Scientist: The binder covers a largely positive surface, where lysines and arginines surround greasy patches of leucine, valine, isoleucine, proline and phenylalanine on the target's helices and strands. The target is an HU family DNA-binding protein from bacteria, and the binder is an 87-residue minibinder.
Target sequence: MTKKELIKSIANKTKLSQKTVAQVLDSFLEELVEVAKSKGTLSLVGYLTLGVKKRGSRTAINPKTKQKVTIPAKDVPFIKVGSKIKEAVK
Starting binder: GNDDDEDNFVLEFSVDEDGNIYVVEVQFPKDFSKEENRKLIPFVVDAGKESAKIFYIVENGGISKEVEKRIDESMTDVGKYLIELIQ

Colleague: Everything we discuss here, structures and binding effects alike, is computed, not measured in a laboratory. In the starting model, binder strand 1 pairs with a target strand through backbone hydrogen bonds at Val81, Ile79 and Pro77. Helix 1 lies across apolar residues, and several binder acids face target lysines and arginines.

Scientist: Take S51F first. Ser51 sits on binder helix 1 and only grazes the target's Pro77. Would the variant be preferred over the starting template for engaging the target?

Colleague: Yes, it is predicted to bind better, so Phe51 joins the template. The new ring covers Leu50, Gly51 and Pro77. The likely reason is size: a large aromatic fills apolar space that serine leaves open.

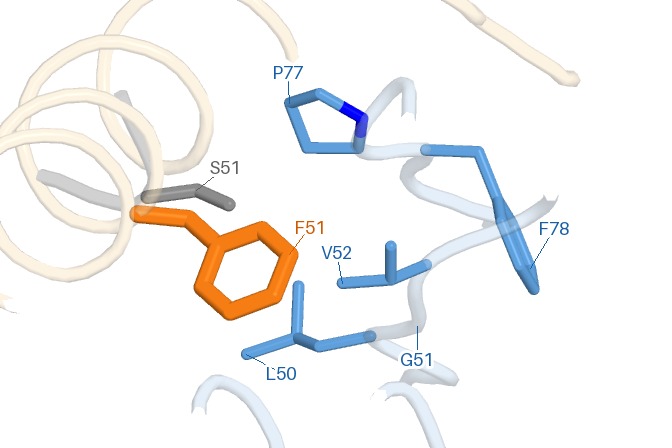
Close-up of S51F, with the old side chain in gray, the new one in orange and target residues Leu50, Gly51, Val52, Pro77 and Phe78 in blue. Each close-up shows one of several predicted models, with close polar atoms joined by dashes; some don't hold up in repeat predictions, and the text doesn't count them.

Scientist: Next, F9Y/V15I/I21L/Y81R. Phe9 and Val15, on strand 1, make backbone hydrogen bonds to the target's Val81 and Lys74. Ile21 is marginal, near Pro63, and Tyr81 on helix 2 covers Ile61, Pro63 and Lys66. What's the verdict?

Colleague: Unfavourable, with far weaker predicted binding; the template stays as it was. Tyr9 keeps its backbone pairing, but Ile15 loses the bond to Lys74. Arg81 now touches only Lys66, and two positive charges there probably repel. With four mutations together, the blame can't be assigned.

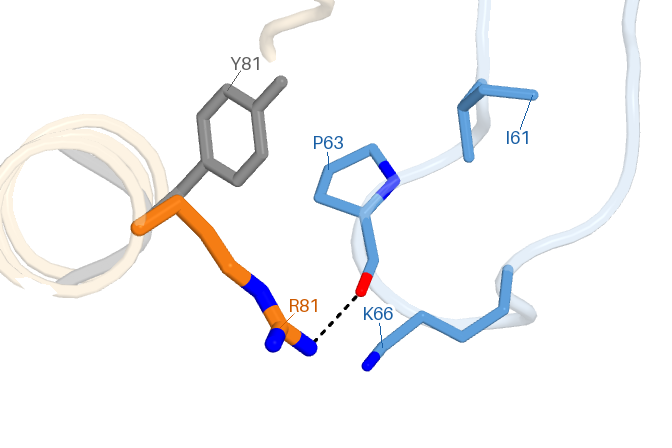
Close-up of Y81R beside target residues Ile61, Pro63 and Lys66.

Scientist: Characterise the effect of E84L. Glu84, on helix 2, forms a salt bridge with the target's Lys66.

Colleague: Neutral: predicted binding is essentially unaltered, and the template keeps Glu84. Leu84 still rests on Lys66, so contact with the lysine's carbon chain may make up for the lost charge pair.

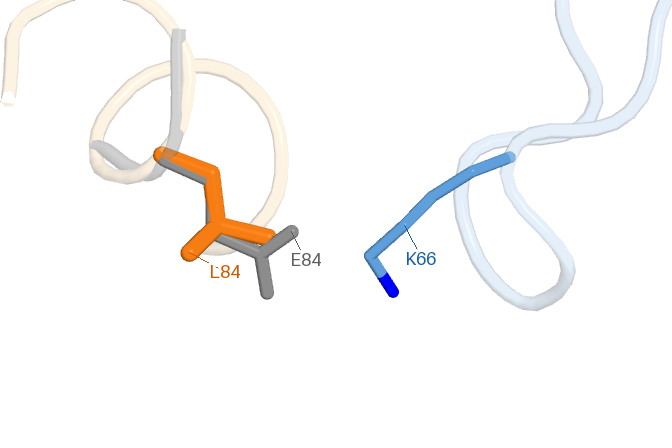
Close-up of E84L beside target residue Lys66.

Scientist: Now E12D/F51M/E59D/V78L. Glu12 bridges to the target's Arg55 and touches Lys53 and Phe78. Phe51 covers Leu50, Gly51 and Pro77. Glu59 bridges to the target's Lys39, and Val78 sits on Pro63. Does the binder become less sticky?

Colleague: Yes, less sticky, by prediction, and none of the four is kept. The contacts don't explain it well. Asp12 bridges to both Lys53 and Arg55, Asp59 keeps its bridge, Leu78 stays on Pro63, and Met51 even reaches Phe78 and Ile79. Losing the aromatic ring at 51 may matter, but this set can't isolate it.

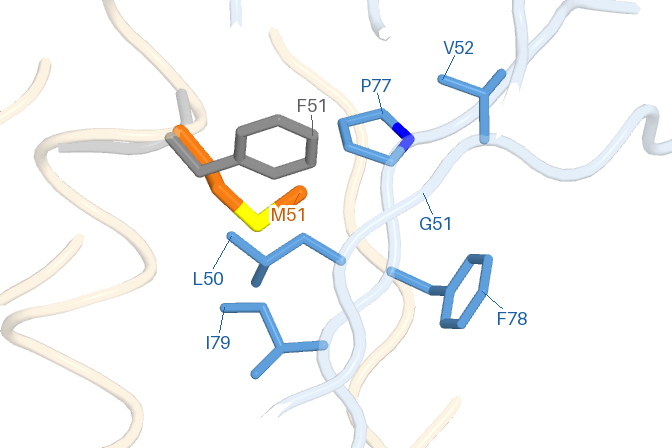
Close-up of F51M beside target residues Leu50, Gly51, Val52, Pro77, Phe78 and Ile79.

Scientist: How would Y22F change engagement? Tyr22, on strand 2, lies over the target's Ile61, Asn62 and Val69.

Colleague: It is expected to leave engagement about unchanged, so Tyr22 stays. Phe22 covers the same three residues. The aromatic ring seems to do the work, with the hydroxyl adding little.

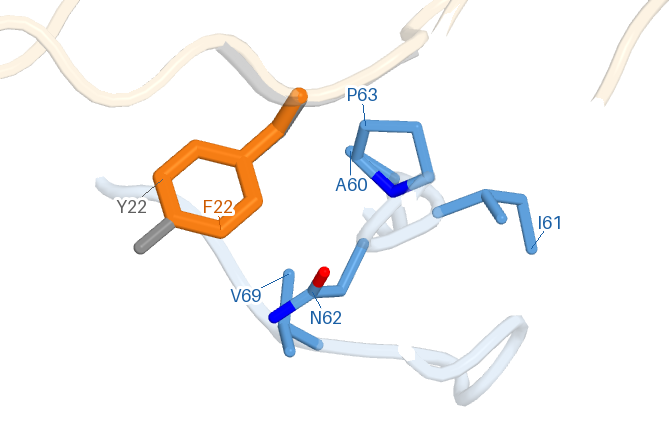
Close-up of Y22F beside target residues Ala60, Ile61, Asn62, Pro63 and Val69.

Scientist: Would L11Y/E12G/D16Y/V24F make the binder better? Leu11 pairs with the target's Ile79 through its backbone, and Glu12 has its bridge to Arg55. Asp16 is marginal, near Lys74, and Val24 on strand 2 sits against Arg58.

Colleague: Probably not; it looks far worse in the predictions, and the template stands. The model can't settle on where this variant sits, so there are no new contacts to compare. Gly12 certainly removes an acid that faced Arg55, and glycine's flexibility may also unsettle the strand, but the four changes can't be separated.

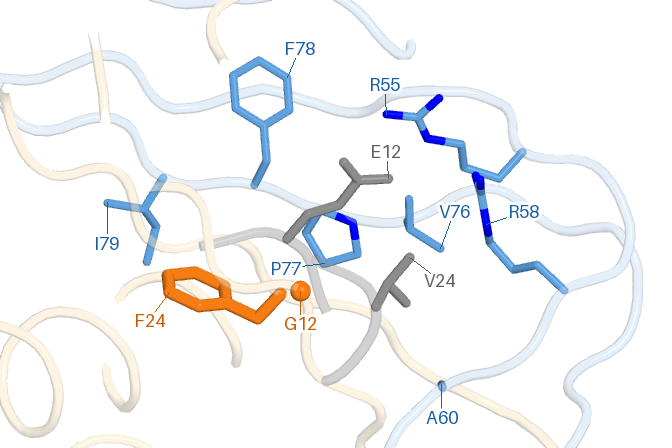
Close-up of E12G and V24F, the variant laid onto the earlier design's pose, beside target residues Arg55, Arg58, Ala60, Val76, Pro77, Phe78 and Ile79.

Scientist: Then K39L. The binder's Lys39, on helix 1, lies against the target's Val89, and its side chain hydrogen-bonds to that residue's backbone. Would the variant be preferred over the template?

Colleague: No; neither is predicted to bind better, and Lys39 remains. Leu39 still covers Val89, though neighbouring Leu40 loses its contact with Lys86. Apolar contact with the valine probably offsets the missing hydrogen bond.

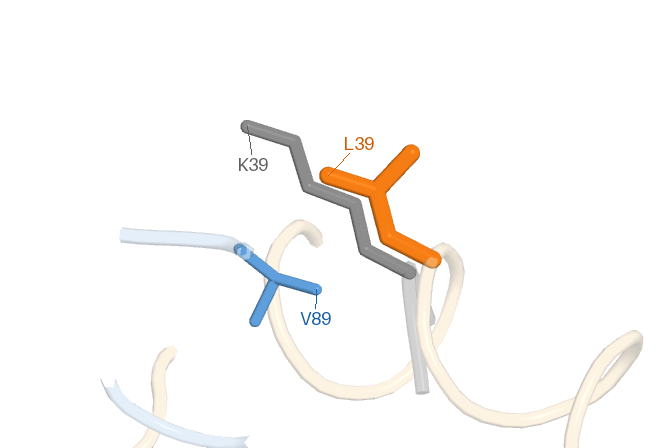
Close-up of K39L beside target residue Val89.

Scientist: What's the verdict on Y81A, which trims the tyrosine that covers Ile61, Pro63 and Lys66?

Colleague: Neutral. Predicted binding is about the same, and Tyr81 is retained. Ala81 still touches Pro63 and Lys66 but gives up Ile61. The big ring apparently contributes little here, perhaps because its neighbours already cover this edge.

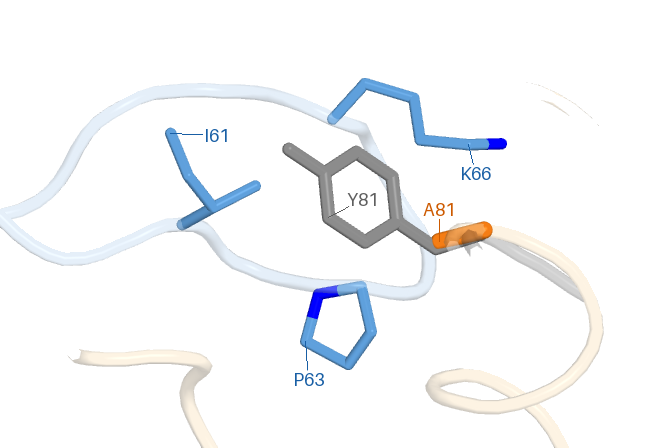
Close-up of Y81A beside target residues Ile61, Pro63 and Lys66.

Scientist: Characterise I21F/F32H/E36F/V78E. Ile21 is marginal. Phe32, in a loop, covers the target's Lys86, Val89 and Lys90. Glu36 on helix 1 rests on Lys90, and Val78 on Pro63.

Colleague: Unfavourable: predicted binding suffers badly, and the template is unchanged. Phe36 gains Lys86 alongside Lys90, but His32 is left with only slight contact, and Phe21 and Glu78 have no steady contact at all. Contacts made by Ser14, Val15 and Tyr22 fade too. Swapping apolar Val78 for a charged residue beside a proline is one plausible cost among several.

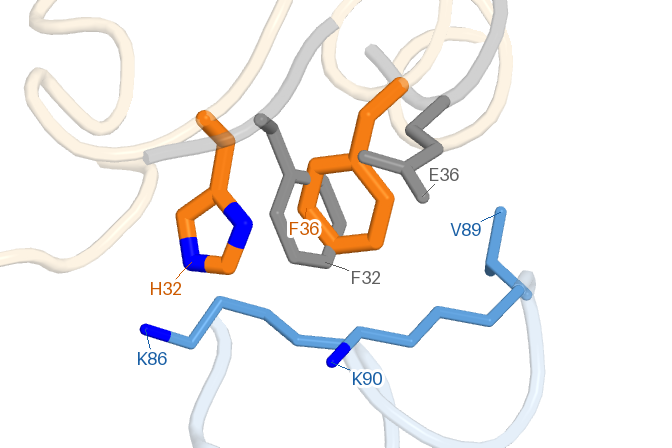
Close-up of E36F and F32H beside target residues Lys86, Val89 and Lys90.

Scientist: Consider D4Y. Asp4, in the N-terminal loop, has a salt bridge with the target's Lys80. Does the binder become less sticky?

Colleague: No, about equally sticky, as predicted, so Asp4 stays for now. Tyr4 turns to Lys53 and Phe78 instead. Aromatic contact probably compensates for the lost charge pair.

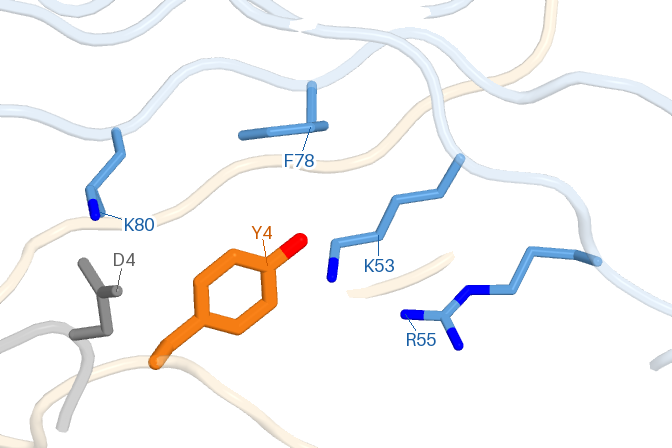
Close-up of D4Y beside target residues Lys53, Arg55, Phe78 and Lys80.

Scientist: How would D4Y/F9M/G62S/D77S change engagement? That is the same tyrosine plus three more mutations. Phe9 pairs with Val81 through its backbone, Gly62 sits in a loop away from the target, and Asp77 on helix 2 touches Pro63 and Lys64.

Colleague: It is predicted to strengthen engagement, and all four mutations enter the template alongside Phe51. Tyr4 now hydrogen-bonds to Lys53 as well as covering it and Phe78. Met9 keeps the backbone pairing and lies on Val81, Ser77 holds both of its contacts, and Ser62 touches nothing. D4Y alone was neutral, so the gain needs the other mutations or the combination; the contacts don't say which.

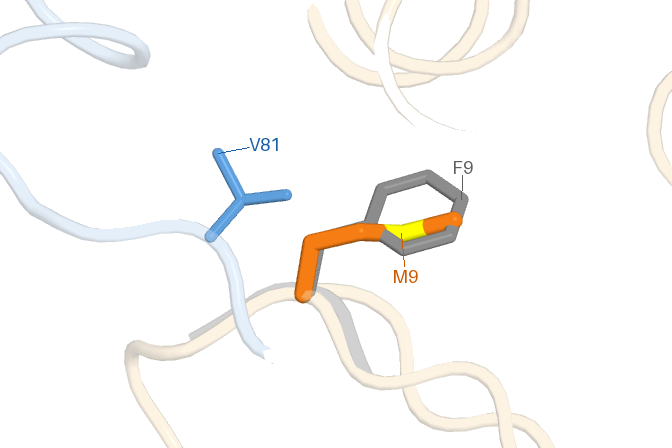
Close-up of F9M beside target residue Val81.

Scientist: Would V23K/F32L/K39A/F55A make this new template better? Val23 on strand 2 pairs with the target's Ile61 through its backbone. Phe32 covers Lys86, Val89 and Lys90, and the binder's Lys39 rests on Val89. Phe55 on helix 1 covers Val52, Asp75 and Pro77.

Colleague: Probably not; it looks far worse by prediction, and nothing is carried over. Lys23 loses the pairing and sits near Lys74, a like charge. Leu32 drops Val89, Ala39 keeps it, and Ala55 only grazes Pro77. Shrinking Phe55 plausibly empties an apolar contact, though the set doesn't isolate it.

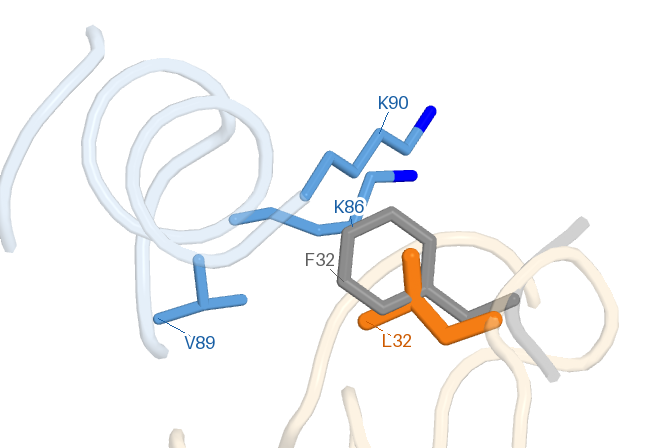
Close-up of F32L beside target residues Lys86, Val89 and Lys90.

Scientist: Next is V23I/V24L/F32H/F51A. Val23 has its backbone pairing, Val24 sits on Arg58, Phe32 covers the lysines and Val89, and Phe51 covers Leu50, Gly51 and Pro77. Would this be preferred over the template?

Colleague: No, the template is predicted to bind better and remains in place. Ile23 keeps the pairing, and Leu24 actually gains Ala60, Ile71 and Val76. But His32 loses Val89, and Ala51 touches only Ile79. The lost aromatic bulk may outweigh what Leu24 gains.

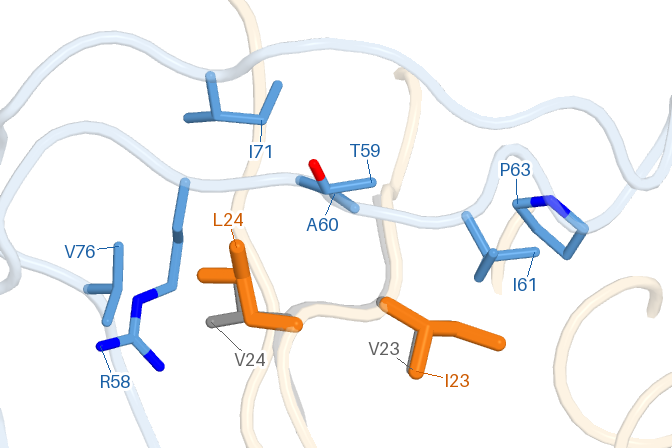
Close-up of V24L and V23I beside target residues Arg58, Thr59, Ala60, Ile61, Pro63, Ile71 and Val76.

Scientist: What's the verdict on F51K, a single change at that same helix position over Leu50, Gly51 and Pro77?

Colleague: Unfavourable, with far weaker predicted binding; Phe51 stays. No reliable placement emerges for the variant, so its contacts can't be read. A charged lysine is a poor replacement for a ring on an apolar patch, which probably explains the drop.

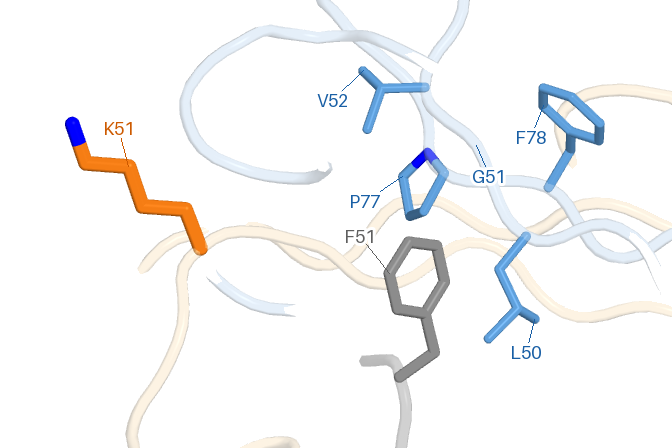
Close-up of F51K, the variant laid onto the earlier design's pose, beside target residues Leu50, Gly51, Val52, Pro77 and Phe78.

Scientist: Characterise M9L/V24D/F32Y/F51A. Met9 lies on Val81 and pairs with it, and Val24, Phe32 and Phe51 are as before.

Colleague: Unfavourable: predicted binding suffers heavily, and the template holds. Leu9 matches Met9's contacts, and Tyr32 hydrogen-bonds to the backbone of Lys86 but loses Val89. Asp24 and Ala51 make only slight contact. Losing the ring at 51 again fits, but Asp24 and the rest share the suspicion.

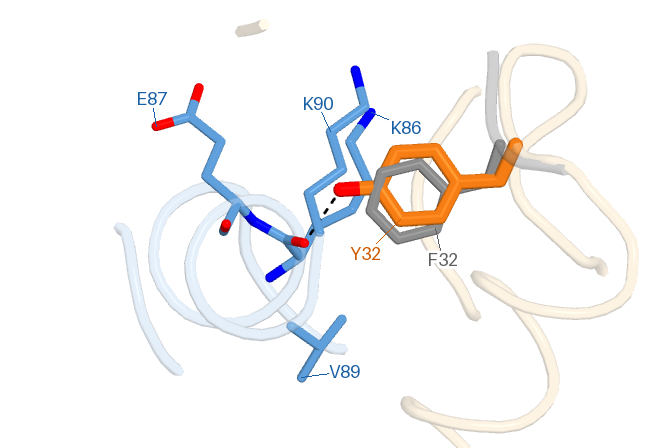
Close-up of F32Y beside target residues Lys86, Glu87, Val89 and Lys90.

Scientist: With M9L/F32K/A47V/F51A, does the binder become less sticky? Ala47, on helix 1, touches the target's Ile79; the other three positions we have met.

Colleague: Yes, less sticky, according to the predictions, and the template is kept. Leu9 holds its contacts and Val47 adds Leu48. Lys32 bridges to Glu87 but sits close to Lys90, and Ala51 has no steady contact. Repulsion at Lys90 could contribute, as could the missing ring.

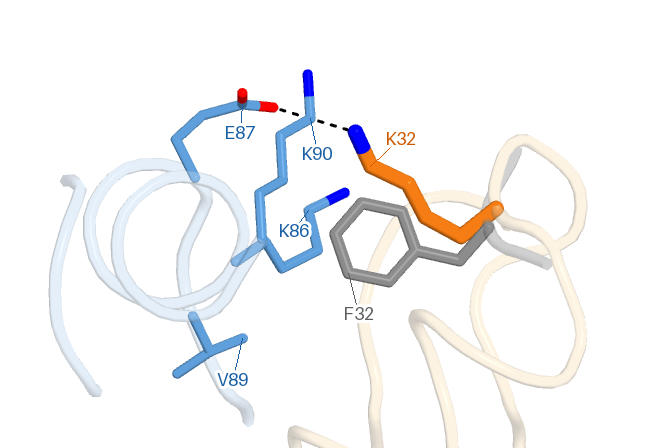
Close-up of F32K beside target residues Lys86, Glu87, Val89 and Lys90.

Scientist: How would N2Q/N8L/L40K/F43Y change engagement? Asn2 is marginal, near Lys53, and Asn8 rests on Lys80. On helix 1, Leu40 covers Lys86 and Val89, and Phe43 covers Leu48, Val81 and Ile85.

Colleague: It is predicted to weaken engagement greatly, so the template is untouched. None of the four new residues keeps steady contact, and Tyr4, Met9 and Pro29 lose contacts as well. A charged Lys40 in place of an apolar leucine, near Lys86, is a likely contributor, but the set doesn't single it out.

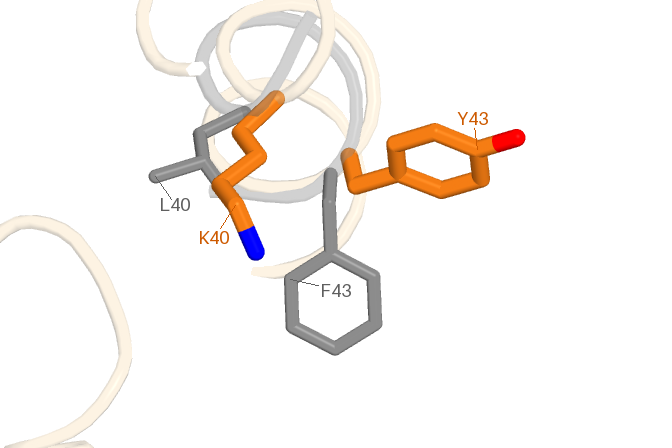
Close-up of F43Y and L40K, the old binder laid onto the new pose, with no target residue close enough to be drawn.

Scientist: So which design stands best overall?

Colleague: The template carrying S51F and D4Y/F9M/G62S/D77S, which is predicted to bind far better than the start.
Final binder: GNDYDEDNMVLEFSVDEDGNIYVVEVQFPKDFSKEENRKLIPFVVDAGKEFAKIFYIVENGSISKEVEKRIDESMTSVGKYLIELIQ

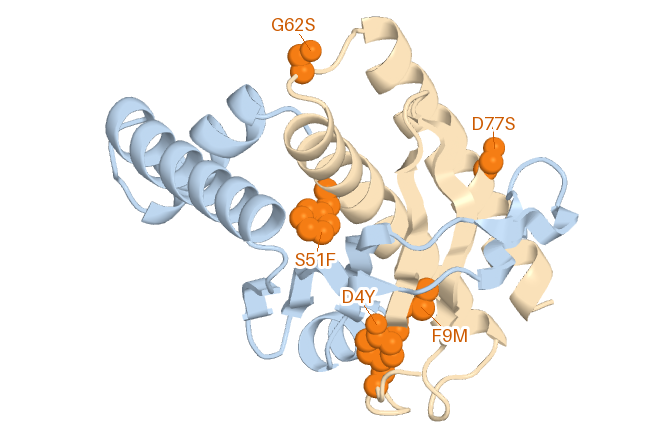
The whole final complex, target in pale blue and binder in pale orange, with the side chains that differ from the start as orange spheres.

Scientist: What does this target want from a binder?

Colleague: Above all, the predictions favor a large aromatic at binder position 51, over Leu50, Gly51 and Pro77. Phenylalanine beats serine and lysine in single changes, while methionine and alanine appear only in losing sets. The rest of helix 1 also presents apolar residues, such as Leu40, Phe43 and Phe55, to the target's apolar patches. Polar or smaller replacements there occur only in losing sets, so keeping them is sensible but not proven.

Strand 1 pairs by backbone with Val81, Ile79 and Pro77, and strand 2 with Ile61, so side chains there should suit a strand. Position 9 accepts methionine within a winning set. Phe32 and Val24 are best left alone for now: every replacement so far sits in a losing set, none tested singly.

Acids suit the basic rim, as with Glu12 facing Arg55 and Glu59 facing the target's Lys39. Not every charge pair matters, though: E84L and D4Y are each neutral alone. Positions 22, 39 and 81 also tolerate Y22F, K39L and Y81A.

What to avoid is added positive charge. Lysine at 51 is harmful by itself in the predictions, and Arg81, Lys23, Lys32 and Lys40 all fall in losing sets, which fits a target already rich in lysine and arginine.